# Minibinder mutations against a Mesorhizobium four helix bundle protein

The target is a four helix bundle protein from an unclassified Mesorhizobium.

Target sequence: MNQQFKIQTLFRRLGRLGGMAWCIELHRRSLLSASWFSRRRDRLGTSALHNIAILTGLKISRFLERTAWRHLAQRQARTMLEAEQKSLYVIAAIFARPKTMQDGDVSEIVASVAKFKGRLGELLGKVGR

Starting binder: MDEEEEEEDEEELDRIVDEVIKNDPQAAAYLIRLYNALLGDAPPPSKSPKEILRNLLKFLPEVAKRQDKKDLKSYLRYIRDA

Here is the predicted structure of the unmutated complex.
């Protein structure tokens, strides 16, 4: 309890990590939740109440995952650090789970990091050498 | 010198890239669009889709070092298992 509060306070003081980092973490956690319910759905037993709870949890988790993704995709990067965080997560998400993407997301994500595009492009060019 | 480690990483990158291109061409299209948009208005006119995806995969660990993240493999597995 007290350790978690100290960590939260330090996290906030270390610079707006409740911005882009929180959007990323919310999406990641909702994705994990949806995966958990999806695996339980594959193993439903005979209890109607338990089955309804699992299917409802799956629906809620998928709704939260889609909502969190939209907010993440729309969120403007305010610093180069946030632009890097967003780029890292989005690229990794496409490689690992391409169904996360929808039409229009590429344009929206690029617009959200546009201020830092020159510096991001330099990082991309550096690794391509 | 990390030459052996570097060769293993390049082979792993090639497998991931080949798998994405083969199994999910829409994902590859998203990644190519993102790469081209991030490099700016100058078109990267001669890079193959495979080379573009390799460059994006190389970009991840470079940025992850700046973010104090785990290595690329662990991060991709973490997302995939979700």
């Amino acid at each position: 309890m007290n350790q978690q509060f100290k960590i939260q306070t330090l996290f906030r003081r270390l610079g707006r990590l409740g911005g882009m980092a929180w959007c990323i973490e919310l999406h990641r956690r909702s994705l994990l939740s949806a995966s958990w319910f999806s695996r339980r759905r594959d193993r439903l037993g005979t209890s109607a109440l338990h089955n309804i709870a699992i299917l409802t949890g799956l629906k809620i988790s998928r709704f939260l995952e889609r909502t969190a993704w939209r907010h993440l995709a729309q969120r403007q990067a305010r610093t180069m650090l946030e632009a890097e965080q967003k780029s890292l997560y989005v690229i990794a998400a496409i490689f690992a789970r391409p169904k996360t993407m929808q039409d229009g997301d590429v344009s929206e994500i690029v617009a959200s990091v546009a201020k830092f595009k020159g510096r991001l492009g330099e990082l991309l060019g550096k690794v391509g050498r | 010198m990390d030459e052996e480690e570097e060769e293993e990483d390049e082979e792993e990158l090639d497998r991931i890239v080949d798998e994405v291109i083969k199994n999910d061409p829409q994902a590859a299209a998203y990644l190519i669009r993102l790469y081209n948009a991030l490099l700016g208005d100058a078109p990267p006119p001669s890079k193959s889709p495979k080379e573009i995806l390799r460059n994006l995969l190389k970009f991840l660990p470079e940025v992850a070092k700046r973010q104090d993240k785990k290595d690329l493999k662990s991060y991709l597995r973490y997302i995939r298992d979700a």

All structures and binding effects here are model predictions, and experiments might show something different.

## Step 1: Q26→E/Y30→L/L57→M/A82→N

Predicted binding is reduced by Q26→E/Y30→L/L57→M/A82→N. In binder helix 2, Y30 lies against target I94, M101, Q102 and V106 and hydrogen-bonds to D103. The shorter, nonpolar leucine retains only I94 and M101, a plausible source of the loss. E26 has no steady partner, while M57 and N82 preserve their predecessors' contacts. The starting binder remains the parent sequence.

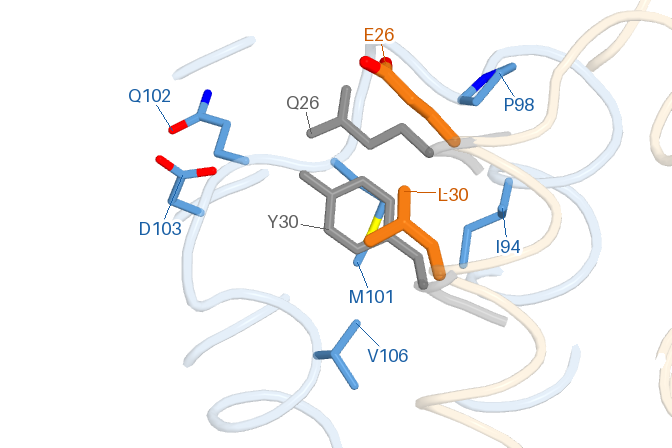
Y30→L and Q26→E near target I94, M101, D103 and V106, with old side chains gray, new ones orange and target residues blue. These views use one predicted model apiece and draw its polar contacts as dashes; the text goes by what most predictions agree on, which may be fewer bonds.

## Step 2: L39→M/V63→I

Predicted affinity increases with L39→M/V63→I. Flexible M39 in helix 2 keeps target L124 and trades G121 for G125. In helix 3, the extra carbon of I63 reaches target L88 as well as E84. Fuller hydrophobic contact may explain the gain, though neither mutation is tested alone. Both enter the parent sequence.

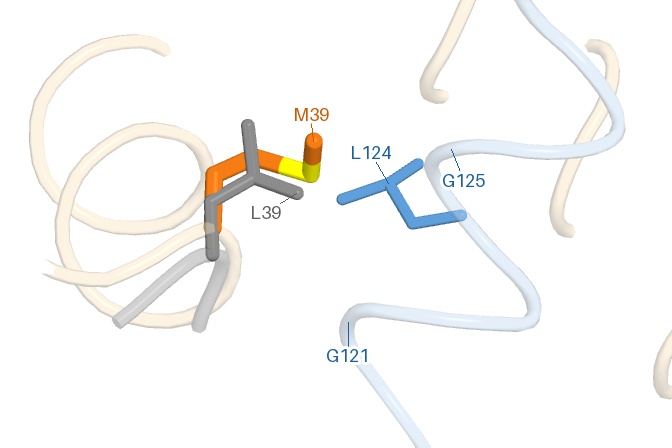
L39→M beside target G121, L124 and G125.

## Step 3: Y35→F/F59→A/Q67→G

Y35→F/F59→A/Q67→G is computed to be unfavorable. The F59 ring in helix 3 covers target I91, L123 and L124, whereas alanine meets only V127. Glycine at loop position 67 gives up hydrogen bonds to target E84 and Q85, and F35 loses steady contact with L124. Stripping the ring from a hydrophobic patch probably contributes, and the parent sequence stays.

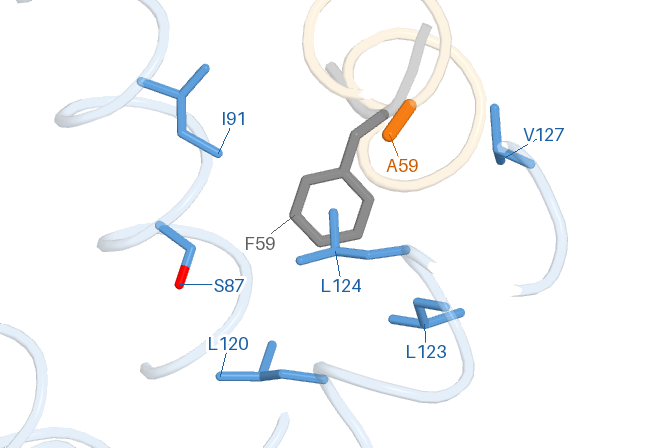
F59→A with target I91, L123, L124 and V127.

## Step 4: L38→N/Y78→M

With L38→N/Y78→M, predicted affinity decreases sharply. L38 in helix 2 rests against target L120 and L124; asparagine keeps only L124 and puts a polar amide on a greasy surface. In helix 4, M78 exchanges the tyrosine's contact and hydrogen bond with target R28 for contact with L32. Either change could be costly, and neither is kept.

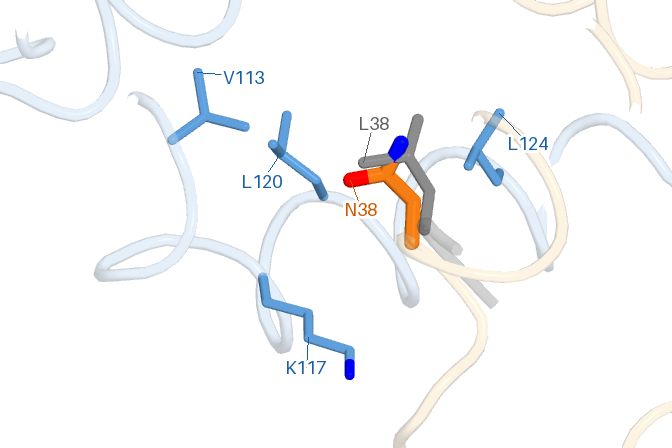
L38→N near target V113, L120 and L124.

## Step 5: L34→A/L60→W

L34→A/L60→W is predicted to be highly damaging. Binder L34 in helix 2 and L60 in helix 3 both touch target I91, and both replacements lose it. A34 only grazes target V106, while bulky W60 still meets L88 and A92. This suggests that the surface around I91 needs closely fitted side chains. The pair is dropped.

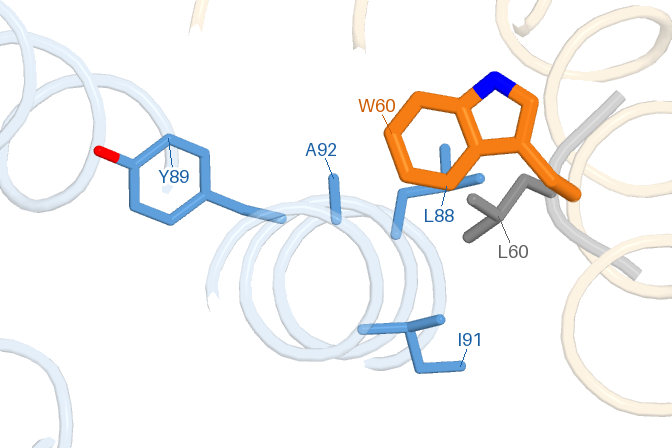
L60→W among target L88, Y89, I91 and A92.

## Step 6: A27→M/L60→D/Y78→W

Predicted binding is greatly reduced by A27→M/L60→D/Y78→W. The model cannot place this binder reliably, so only the old contacts offer clues. Aspartate would bring a charge to the nonpolar site that L60 fills among target L88, I91 and A92. M27 and W78 might also crowd target P98 and R28, respectively. None is retained.

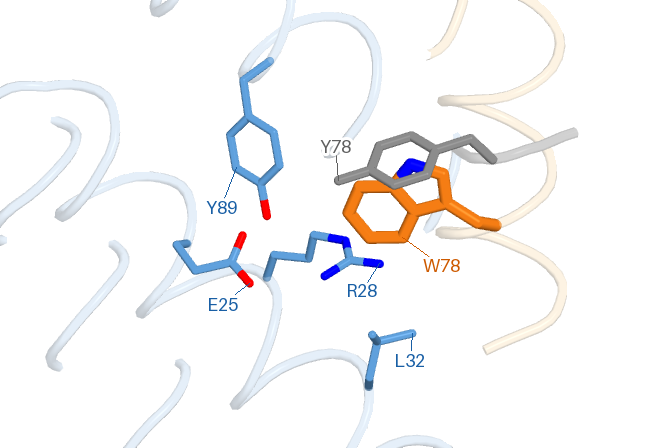
Y78→W with target E25, R28, L32 and Y89.

## Step 7: A27→S/L31→A/R66→E

A27→S/L31→A/R66→E is computed to be strongly unfavorable. In helix 3, R66 forms a salt bridge with target E84, and glutamate replaces it with a close pairing of negative charges. In helix 2, A31 abandons most of the leucine's contact with target I94 and F95, and S27 only brushes P98. Repulsion and lost hydrophobic burial may both matter. The parent sequence stands.

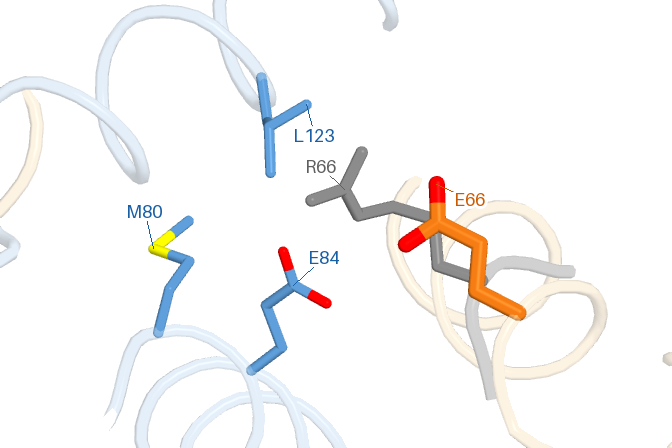
R66→E near target M80, E84 and L123.

## Step 8: N55→I/D81→K

Predicted binding is essentially unchanged by N55→I/D81→K. In helix 3, I55 settles against target L124 and G128, which asparagine only skims. Near the binder's C-terminus, K81 gains a backbone hydrogen bond to target S35. The added contacts bring no clear benefit, perhaps because they are peripheral, and the mutations are not carried forward.

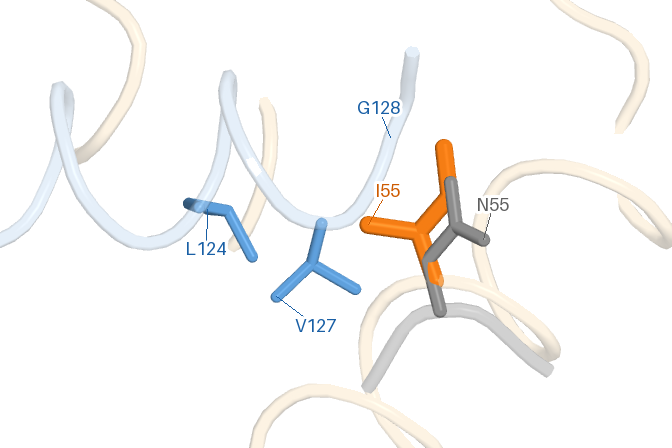
N55→I beside target L124, V127 and G128.

## Step 9: L31→F/F59→L/L60→I/Y75→H

Predicted affinity decreases with L31→F/F59→L/L60→I/Y75→H. The smaller L59 holds target L123 and L124 but loses I91, and I60 loses A92. F31 adds contact with target I91, while H75 in helix 4 shifts from L88 to R28 and Y89. Thinner coverage by helix 3 may outweigh those additions. All four are discarded.

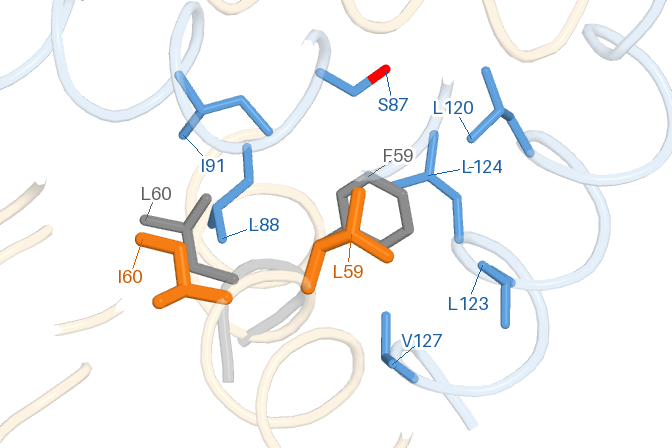
F59→L and L60→I with target L88, I91, L123 and L124.

## Step 10: L31→F/L56→I/L57→Q/Y75→F

L31→F/L56→I/L57→Q/Y75→F is predicted to be severely damaging, and no dependable bound arrangement emerges. In the parent sequence, L31, L56 and L57 all touch target F95, and Y75 meets L88. Reshaping two of these leucines and making the third polar could disrupt the cluster around F95. The set is rejected.

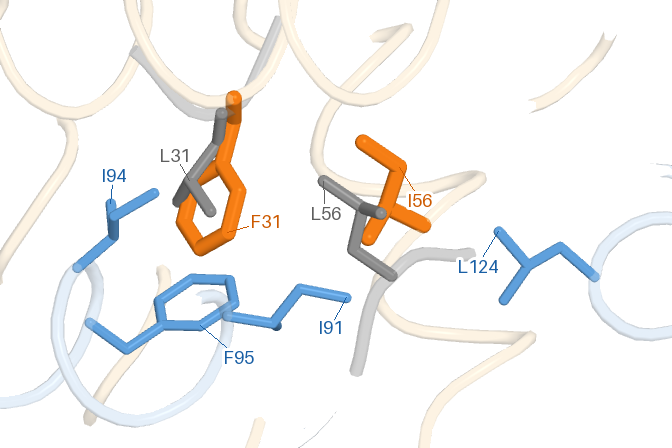
L31→F and L56→I near target I91, I94, F95 and L124.

## Step 11: Y30→R/Q67→N

Y30→R/Q67→N is predicted to be tolerated, with no clear gain. R30 loses target I94 but keeps M101 and V106, forms a salt bridge with D103 and hydrogen-bonds to the M101 backbone. Arginine thus seems to suit this partly polar loop. The shorter N67 loses the hydrogen bonds to target E84 and Q85, so opposing effects may cancel. The parent sequence is retained.

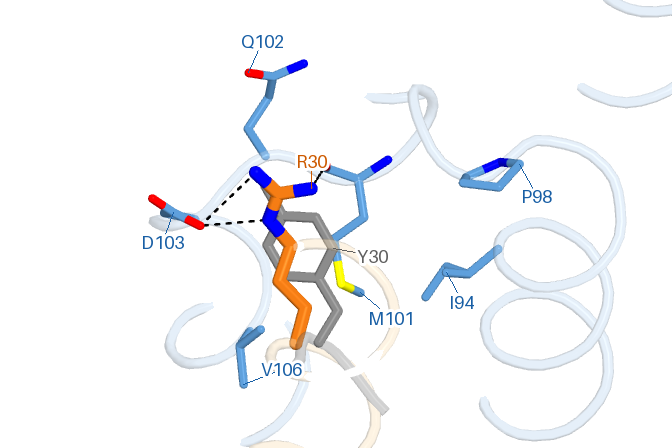
Y30→R beside target I94, M101, D103 and V106.

## Step 12: L31→F/R66→Q

Predicted binding is heavily reduced by L31→F/R66→Q, and the binder's placement becomes uncertain. Neutral glutamine cannot reproduce the salt bridge to target E84, and phenylalanine adds bulk beside I94 and F95. Since F31 is accommodated in the step 9 complex, losing R66 is a reasonable suspect, although F31 appears only in unfavorable variants. Neither is adopted.

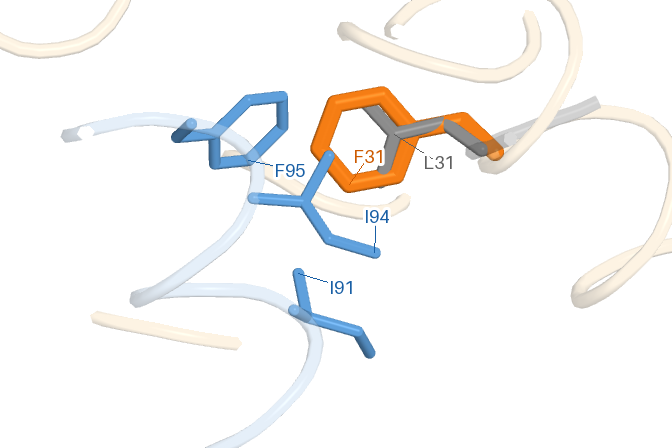
L31→F with target I91, I94 and F95.

## Step 13: L53→F/A64→G

L53→F/A64→G, both in helix 3, is computed to be unfavorable. F53 touches target F95 just as leucine does, while G64 loses a faint contact with L88. Binder Q67 also loses its hydrogen bond to target E84. These small changes explain little, though glycine may loosen the helix. The parent sequence stays.

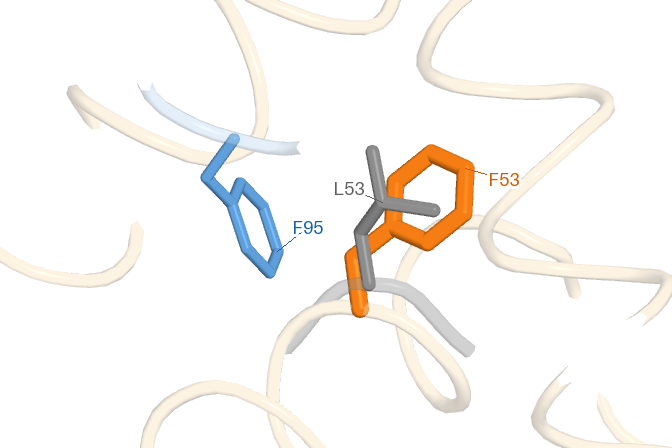
L53→F next to target F95.

## Step 14: L38→F/N55→D/I79→L/D81→N

L38→F/N55→D/I79→L/D81→N is predicted to be advantageous. The larger F38 keeps target L120 and L124 and extends to V113. In helix 4, L79 adds target Y89 and A93 to A92 and A96, and N81 makes a backbone hydrogen bond to S35. D55 remains marginal. Broader hydrophobic coverage at 38 and 79 is a likely explanation, and all four join the parent sequence.

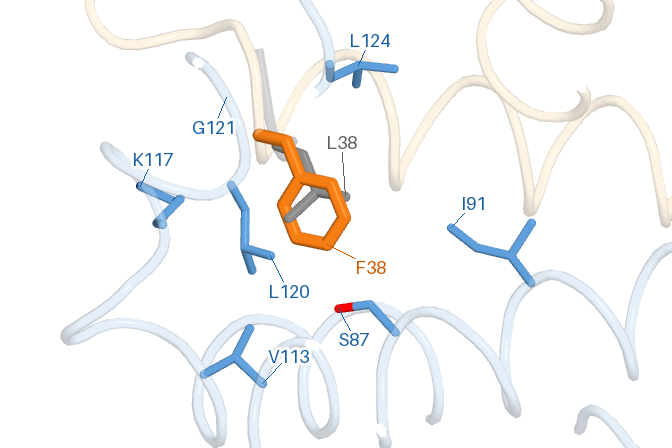
L38→F among target V113, K117, L120 and L124.

## Step 15: I16→K/Y30→I/L31→I/K58→I

Predicted affinity decreases steeply with I16→K/Y30→I/L31→I/K58→I, leaving no trustworthy model of the complex. Branched isoleucines could distort the fit of binder positions 30 and 31 around target I94. I16 in helix 1 lies at the fringe of target F95, where a charge may be unwelcome, and K58 meets V127. The cause is unresolved, and nothing is kept.

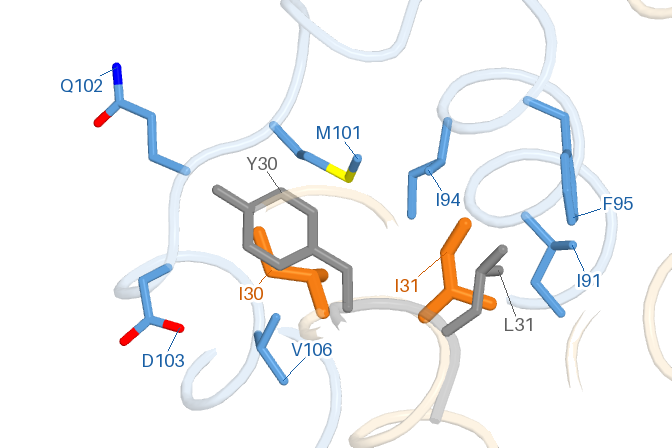
Y30→I and L31→I near target I94, F95, M101 and V106.

## Step 16: Y35→F/L72→N/Y78→F

Predicted binding is improved by Y35→F/L72→N/Y78→F. F35 maintains contact with target L124, and F78 stays against R28 and L32 despite losing the hydrogen bond to R28. N72, like the leucine, hardly reaches target L88. The gain may be indirect: binder Y75 now contacts target L88 and hydrogen-bonds to Q85, and backbone hydrogen bonds near the C-terminus shift from target S35 to R97. All three mutations are kept.

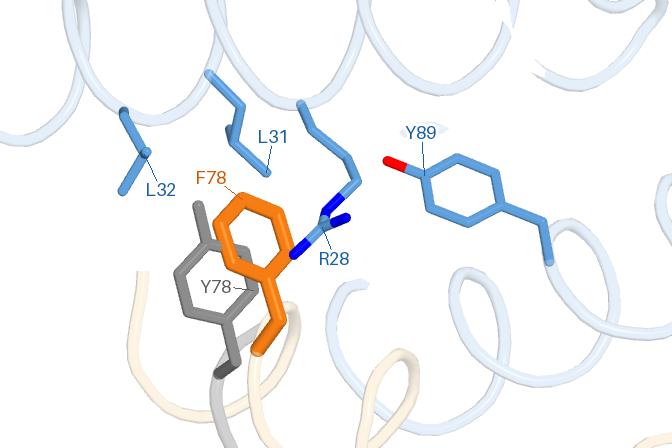
Y78→F with target R28, L31, L32 and Y89.

## The resulting design

The best design combines steps 2, 14 and 16, carrying Y35→F/L38→F/L39→M/N55→D/V63→I/L72→N/Y78→F/I79→L/D81→N. Its predicted binding is greatly improved over the starting binder, and its interface is modelled with confidence.

Final binder: MDEEEEEEDEEELDRIVDEVIKNDPQAAAYLIRLFNAFMGDAPPPSKSPKEILRDLLKFLPEIAKRQDKKDNKSYLRFLRNA

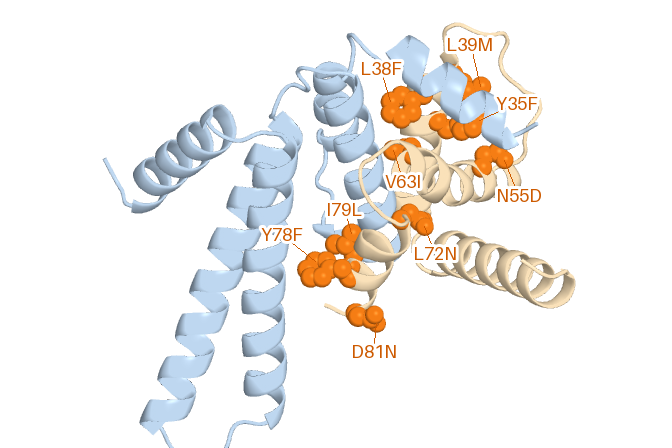
The whole final complex, with the target pale blue, the binder pale orange and side chains that differ from the start as orange spheres.

## What the target wants

The predictions favor broad hydrophobic coverage, although every step combines mutations and individual preferences are therefore inferred. Binder leucines 31, 53, 56 and 57 surround target F95, and L60 fits against L88, I91 and A92. Phenylalanines at binder 38 and 59 cover the patch around target L120, L123 and L124, supported by F35 and M39. Binder I63 reaches target L88, L79 spans Y89 to A93, and F78 lies against R28 and L32.

At the polar edges, the predictions favor arginine at binder 66 opposite target E84, and a long side chain, tyrosine or arginine, at binder 30 beside the M101 to D103 loop. They disfavor variants that shrink binder 31, 34 or 59, put polar groups at 38, 57 or 60, enlarge 60 to tryptophan, or remove the positive charge at 66.